Fitting a nanobody to a helical face of a tail assembly chaperone

How does a small binder cover a greasy patch ringed with charge? The site here, on a tail assembly chaperone from Hyphomicrobiales, mixes hydrophobic helical surface with arginines and acidic side chains. A nanobody must bury the one while accommodating the others. All structures and outcomes that follow are computed, and none is measured.

The target: MEQIPDEPEPLPGAELYLSAFHDLSGDRQYGAMGGAGPIPWLALDRWAGRAGLDGDDFDRLVRMVRAVDAEWLADQAERAEAERQRQKRD

The starting nanobody: QVKLEESGGGLVQAGGSLRLSCAASGSTSRIIIVGWFRQAPGKEREFVADIIIKDGDTYYADSVKGRFTIYRDNYKNTVYLQMNSLKPEDTAVYYCNALVSPRLKSYWGQGTQVTVSS

Structure prediction before any mutation:
């Protein structure tokens, strides 16, 4: 059985933010109508704690993941609207 | 596919200034975040500054805060790093990194050398 590795070195580029974003995408809540919600703050806090991020590093992670998450949510909304328009076709 | 090209590096005396450019080319992708990173010989690549393109929000490493300014060109896919009051400790290869939508992939440039002499 693979051990969970030691706390990883912070990735220098967007890879850190993307790792958090992808790990946490399963924690979203979805509304009764199926619309995706944002990654919960508590999930971000826990992930950052395990990654050893605090202070300014924590603040930076949160800002970057929220920016990525906002773009993902906007893209999901665009895709849902485009599908609605196709289903209304002539 | 996005390609990034850094430019503006060179040799400068301590106390001097340089402006780096990160020019993105390639079709169809929307750039979300651009960051500058640097790597000195024998050291790990370290964060310098980044900018969230949509709202212009910036963040700086403590070691460069007050001396470096990251900003974008409103008309081009280009992000700049203005580096003032340069120190020998700023000597490194500088890389830009861009995160693009919708694939949420990041891309690295080839790097540009900055050398600050005493």
């Amino acid at each position: 059985m693979e051990q969970i590795p030691d706390e990883p070195e912070p990735l220098p580029g967007a890879e850190l933010y993307l790792s958090a974003f992808h790990d946490l995408s399963g924690d979203r809540q979805y509304g009764a109508m199926g619309g995706a919600g944002p990654i919960p703050w508590l999930a971000l806090d826990r992930w950052a704690g395990r990654a050893g991020l605090d202070g300014d590093d924590f603040d930076r992670l949160v800002r970057m993941v929220r920016a990525v998450d906002a773009e993902w949510l906007a893209d999901q909304a665009e895709r849902a609207e485009a599908e609605r328009q196709r289903q209304k076709r002539d | 596919q996005v390609k990034l090209e850094e430019s503006g590096g060179g040799l400068v005396q301590a106390g001097g200034s340089l402006r780096l450019s990160c020019a993105a080319s390639g079709s169809t992708s929307r750039i979300i975040i651009v960051g500058w990173f640097r790597q000195a010989p024998g050291k790990e690549r370290e964060f310098v500054a980044d900018i969230i393109i949509k709202d212009g929000d910036t963040y700086y490493a403590d070691s460069v805060k007050g001396r470096f300014t990251i900003y974008r060109d409103n008309y081009k896919n280009t992000v700049y790093l203005q580096m003032n009051s340069l120190k020998p400790e700023d000597t490194a290869v500088y890389y830009c990194n861009a995160l693009v939508s919708p694939r949420l992939k990041s891309y690295w440039g080839q790097g540009t050398q900055v050398t600050v002499s005493s």

Numbering runs sequentially along each chain, without an antibody scheme. At the start, the binder's CDR1 and CDR2 lie along the target helix carrying R60, R63, M64 and E71, while CDR3 reaches target A14, L18 and F21. Every mutation is in the binder, and each candidate is built on and compared with the reference, the best design so far.

We begin with I52Y + K54R + Y59K. Binder I52 rests on target M64 and A67, K54 grazes target E71, and Y59 lies against target R60. This candidate is predicted to bind much more weakly, and the model cannot place it reliably. Tyrosine may crowd the helix, or lysine may repel the arginine, but we cannot separate these effects.

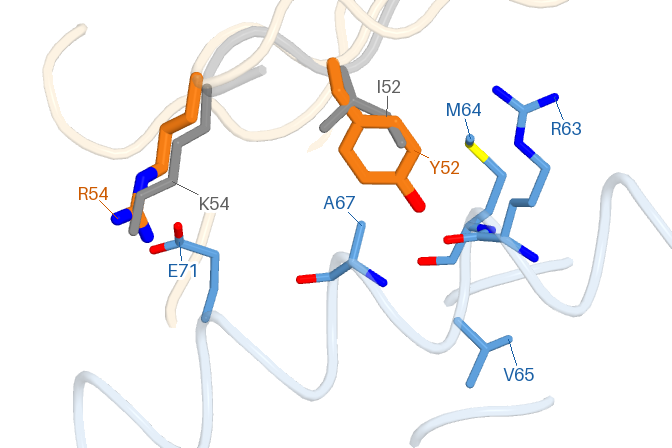
I52Y + K54R, overlaid on the reference pose near target M64, A67 and E71, with old side chains gray, new ones orange and target residues blue. Here and below, any dashes link polar atoms that lie close in one sampled model; some don't hold up in repeat predictions, and the text doesn't count them.

Next comes R30Q + N97S + L99F. Binder R30 forms a salt bridge with target E71, N97 hydrogen-bonds to the backbone of target A14, and L99 touches target A14 and L18. Predicted affinity decreases sharply, again without a dependable pose. Lost charge, shorter reach and added bulk are all possible causes.

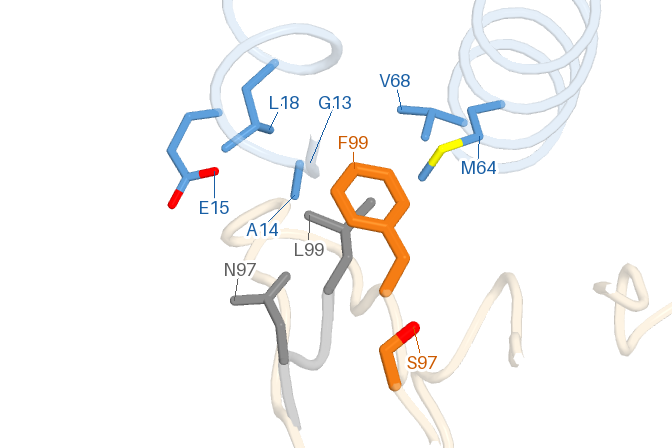
L99F + N97S beside target G13, A14 and L18.

R30G alone removes the arginine paired with target E71. It underperforms in silico. Glycine makes no lasting contact, and binder CDR3 also loses contacts with target A14 and W72. The salt bridge probably helps seat the whole binder, though glycine may loosen the loop too.

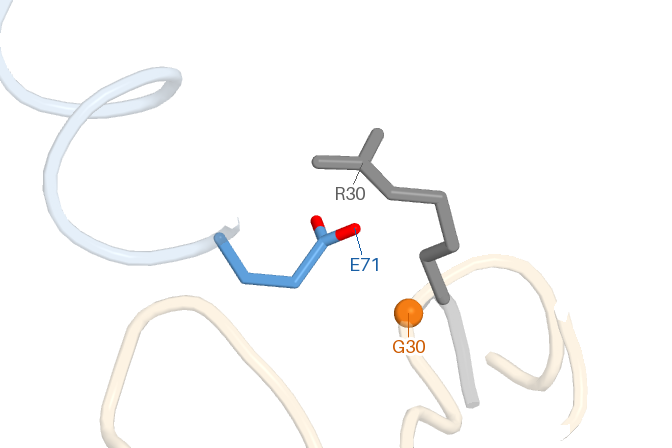
R30G opposite target E71.

R30P + S101V + S106H replaces that arginine and two serines, which only brush the target, S101 at E71 and S106 at A14, E15 and L18. The candidate is predicted to bind more weakly. The pose shifts, with binder V101 against target E71 and D75, and H106 hydrogen-bonded to the target A14 backbone. These gains apparently cannot offset losing the salt bridge and the earlier contacts at target G13 and A14.

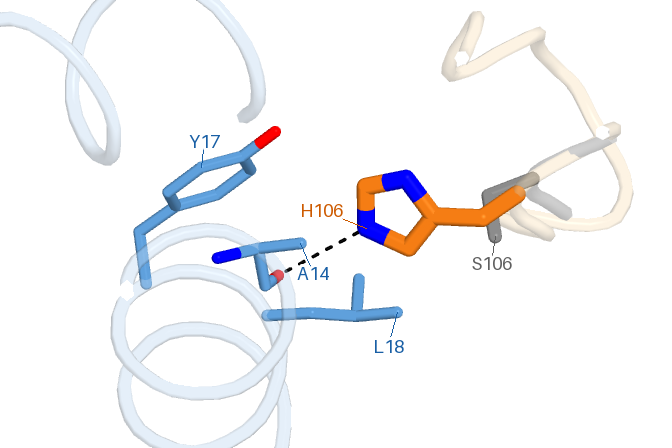
S106H near target A14, Y17 and L18, with the old binder overlaid on the new pose.

In I32L + L99S + S106G, the outgoing isoleucine lies against target E71, the leucine covers target A14 and L18, and the serine skims that area. Predicted affinity decreases steeply. No credible complex emerges, so contacts cannot tell us which mutation is responsible.

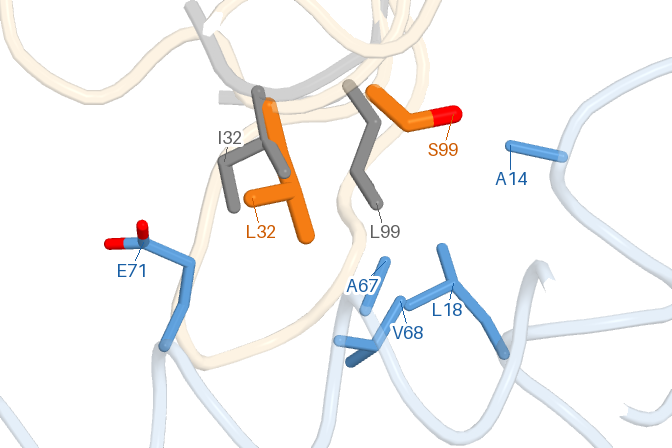
I32L + L99S, overlaid on the reference pose near target A14, L18 and E71.

Now take L99T, changing only the leucine on target A14 and L18. This candidate outperforms in silico and becomes the reference. Threonine still touches target L18 and now packs against and hydrogen-bonds to target Y17. Binder S101 gains a hydrogen bond to target E71, while N97 loses its backbone bond. A small hydroxyl side chain seems to suit a spot where tyrosine offers a polar partner.

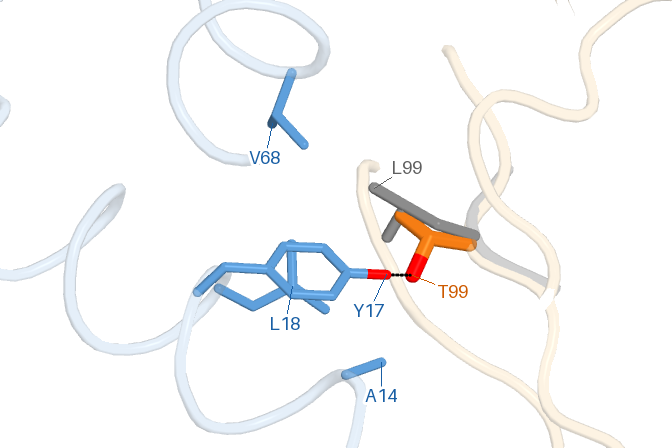
L99T among target A14, Y17 and L18.

Consider I32Y + D55G + L104N. Binder I32 now touches target A67 and E71, D55 has no regular partner, and L104 nestles among target F21, V68 and W72. The result is predicted to bind far more weakly. Binder Y32 trades target A67 for V68, and N104 loses target W72. Burying a polar amide in that hydrophobic patch is a plausible cost, despite new polar contacts elsewhere.

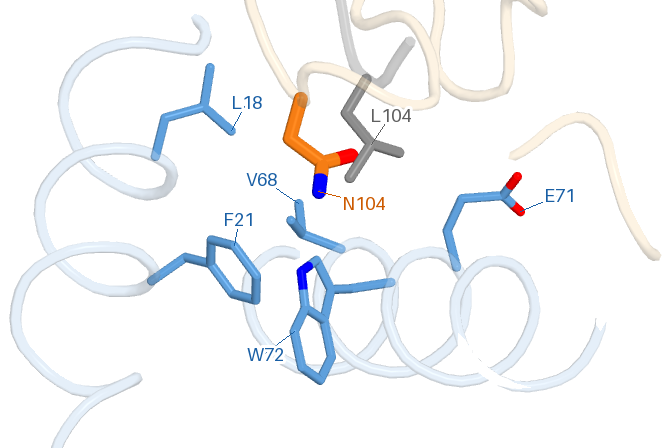
L104N facing target F21, V68 and W72.

I33V + D55S + D57E alters an isoleucine on target Y17 and M64, the unpaired aspartate, and an aspartate bridging target R60 and R63. Predicted affinity decreases. Valine keeps the same partners and serine finds none, but binder E57 pairs only with target R63. The longer acid may fit less well between the arginines.

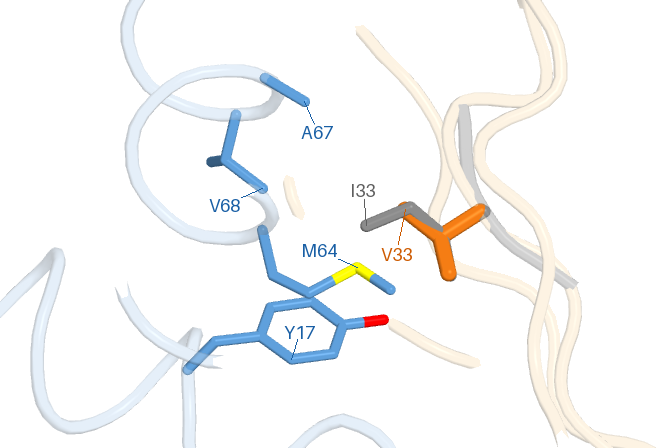
I33V beside target Y17 and M64.

I51R changes a CDR2 residue that hardly reaches target R60. Predicted affinity is essentially unchanged, so the reference stays. The arginine finds no stable partner, suggesting that this position contributes little directly.

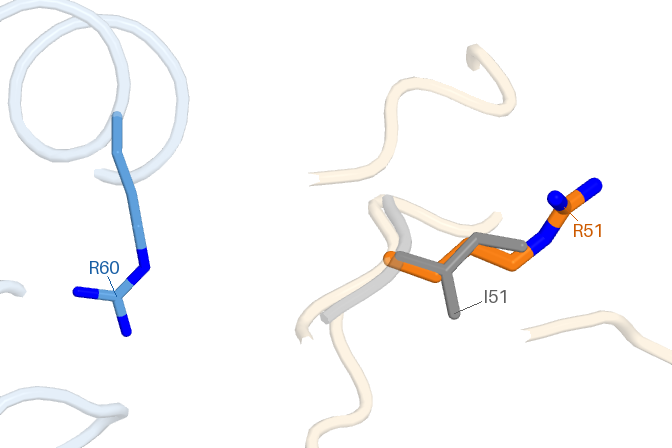
I51R near target R60.

Then we have I33H + D50Y + L104Y. Binder I33 and D50 both touch target M64, D50 also pairs with target R60, and L104 occupies the hydrophobic patch. The candidate underperforms in silico. Yet binder H33 hydrogen-bonds to the target M64 backbone, and Y104 to target D75 and the backbone of E71 and W72. Binder Y50 keeps its neighbours but cannot form a salt bridge. Perhaps that loss, and the cost of stripping water from polar groups, outweighs the new bonds.

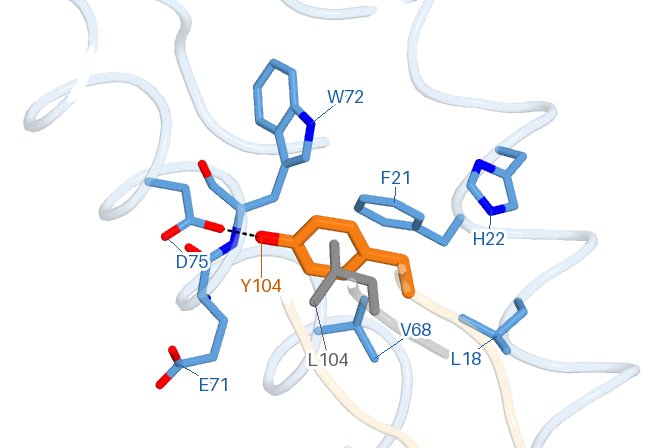
L104Y among target F21, V68, E71, W72 and D75.

D50G + T99R + K105L removes the acid paired with target R60, the threonine bonded to target Y17, and a lysine at the fringe of target L18. Predicted affinity decreases greatly, and the pose is uncertain. The missing salt bridge could be responsible, as could a long cation in a small residue's place.

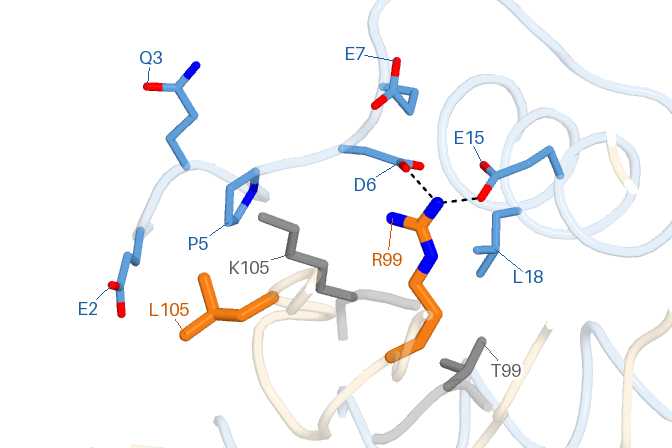
T99R + K105L with target E2, D6, E7, E15 and L18.

D50G + I52L + T99G removes the same acid and threonine, and reshapes the isoleucine lying on target R60, R63, M64 and A67. It too is predicted to bind much more weakly, with no trustworthy placement. The glycines likely give up both polar pairing and packing.

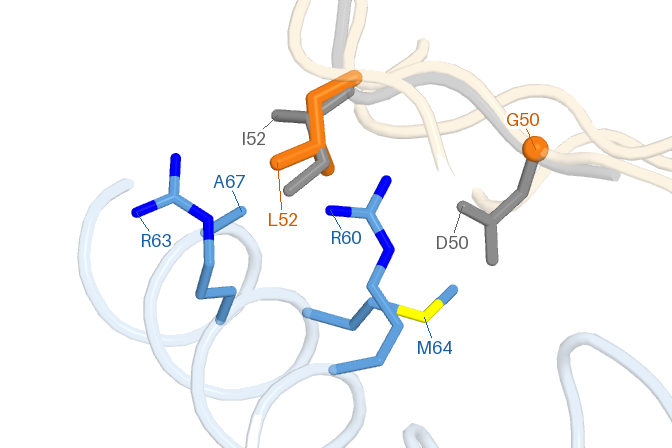
I52L + D50G, overlaid on the reference pose near target R60, R63, M64 and A67.

Y59W replaces a tyrosine that touches target R60 and hydrogen-bonds to target D56 and D57. The candidate performs about equally in silico and is not kept. Tryptophan spreads over target D56, D59, R60 and R63 without those bonds, which suggests they are replaceable.

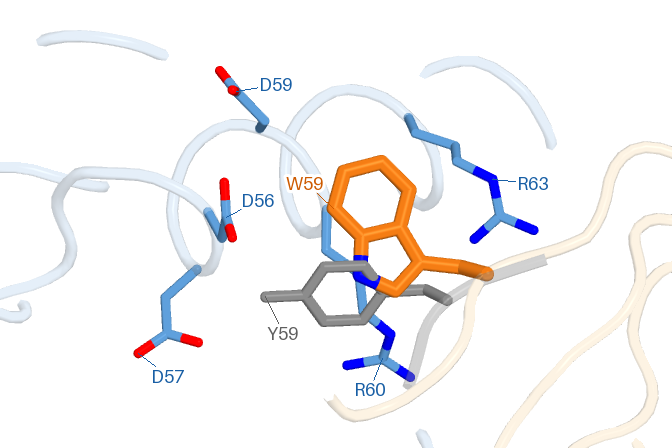
Y59W beside target D56, D59, R60 and R63.

S106G trims a serine in marginal contact with target A14 and L18. Predicted affinity holds level, and the reference stands. Glycine is just as peripheral, so the serine probably adds little. Binder S101 loses its bond to target E71 at no evident cost.

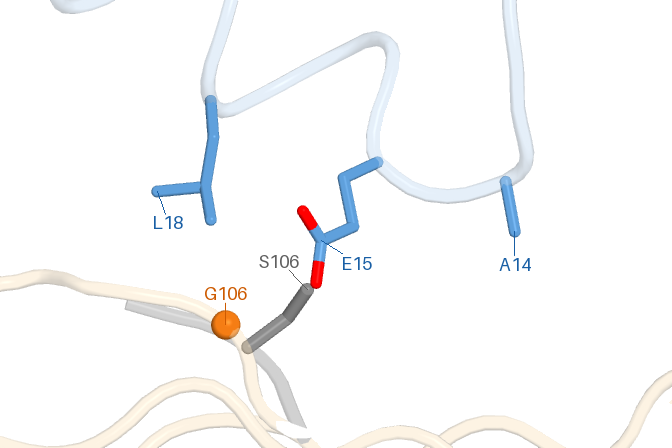
S106G near target A14, E15 and L18.

Y59G + T99S + S106W changes the tyrosine by target D56 and R60, the threonine on target Y17 and L18, and that marginal serine. This candidate is predicted to bind more tightly and becomes the reference. Binder G59 scarcely meets target R63, S99 keeps the bond to target Y17, and W106 covers target A14, E15 and L18. Binder N97 regains its backbone bond, and D50 now pairs with target R63. The broad indole plausibly buries surface that serine left open, although no candidate isolates it.

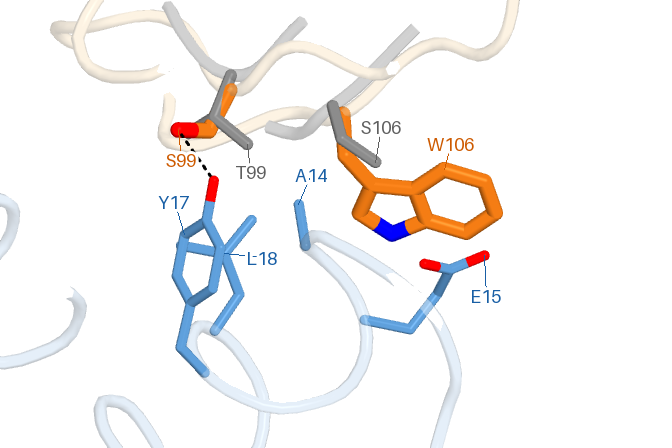
T99S + S106W against target A14, E15, Y17 and L18.

D50E + D57L + L104D alters both aspartates paired with target R63, and the leucine now on target F21, H22 and V68. It underperforms by a wide margin in silico and yields no reliable pose. Removing a charge beside arginine and pushing one into a hydrophobic patch could each hurt.

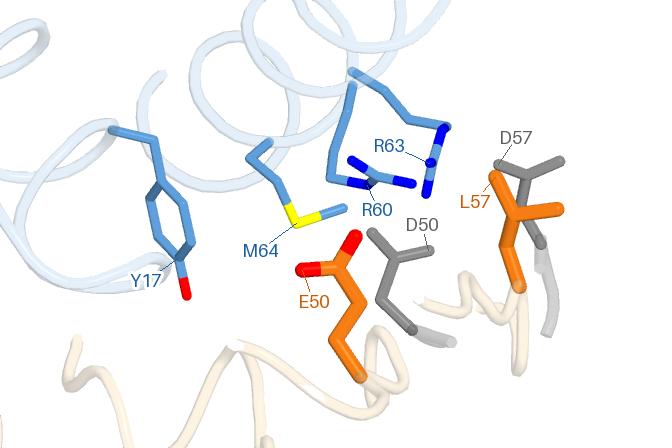
D50E + D57L near target R60, R63 and M64.

The best design overall therefore differs from the start by Y59G + L99S + S106W. It has a confidently modelled interface and is predicted to bind much more tightly than the starting nanobody.

Its sequence: QVKLEESGGGLVQAGGSLRLSCAASGSTSRIIIVGWFRQAPGKEREFVADIIIKDGDTGYADSVKGRFTIYRDNYKNTVYLQMNSLKPEDTAVYYCNASVSPRLKWYWGQGTQVTVSS

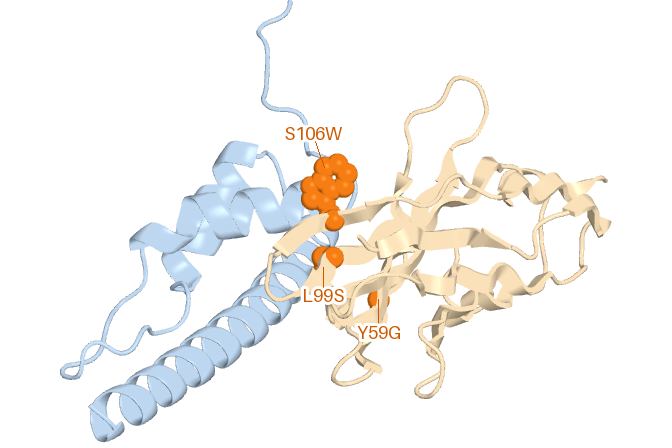
The whole final complex, with the target pale blue, the binder pale orange and side chains that differ from the start as orange spheres.

So what does this target want? The predictions favor charged partners around a hydrophobic centre: binder R30 for target E71, and short acids at binder 50 and 57 for target R63. Between them, binder I32, I33 and I52 cover the helix around target M64 and A67, while L104 sits on target F21 and V68. They also favor a small hydroxyl side chain at binder 99 for target Y17, with a large aromatic at 106 over target A14 and L18. Binder N97 and W108 hold the stretch from target P12 to E15, while binder 51 and 59 appear tolerant.

The predictions argue against removing R30 and, less firmly because those mutations came in groups, against disturbing the acids or isoleucines, enlarging 99, or making 104 polar. Extra hydrogen bonds alone do not guarantee higher predicted affinity.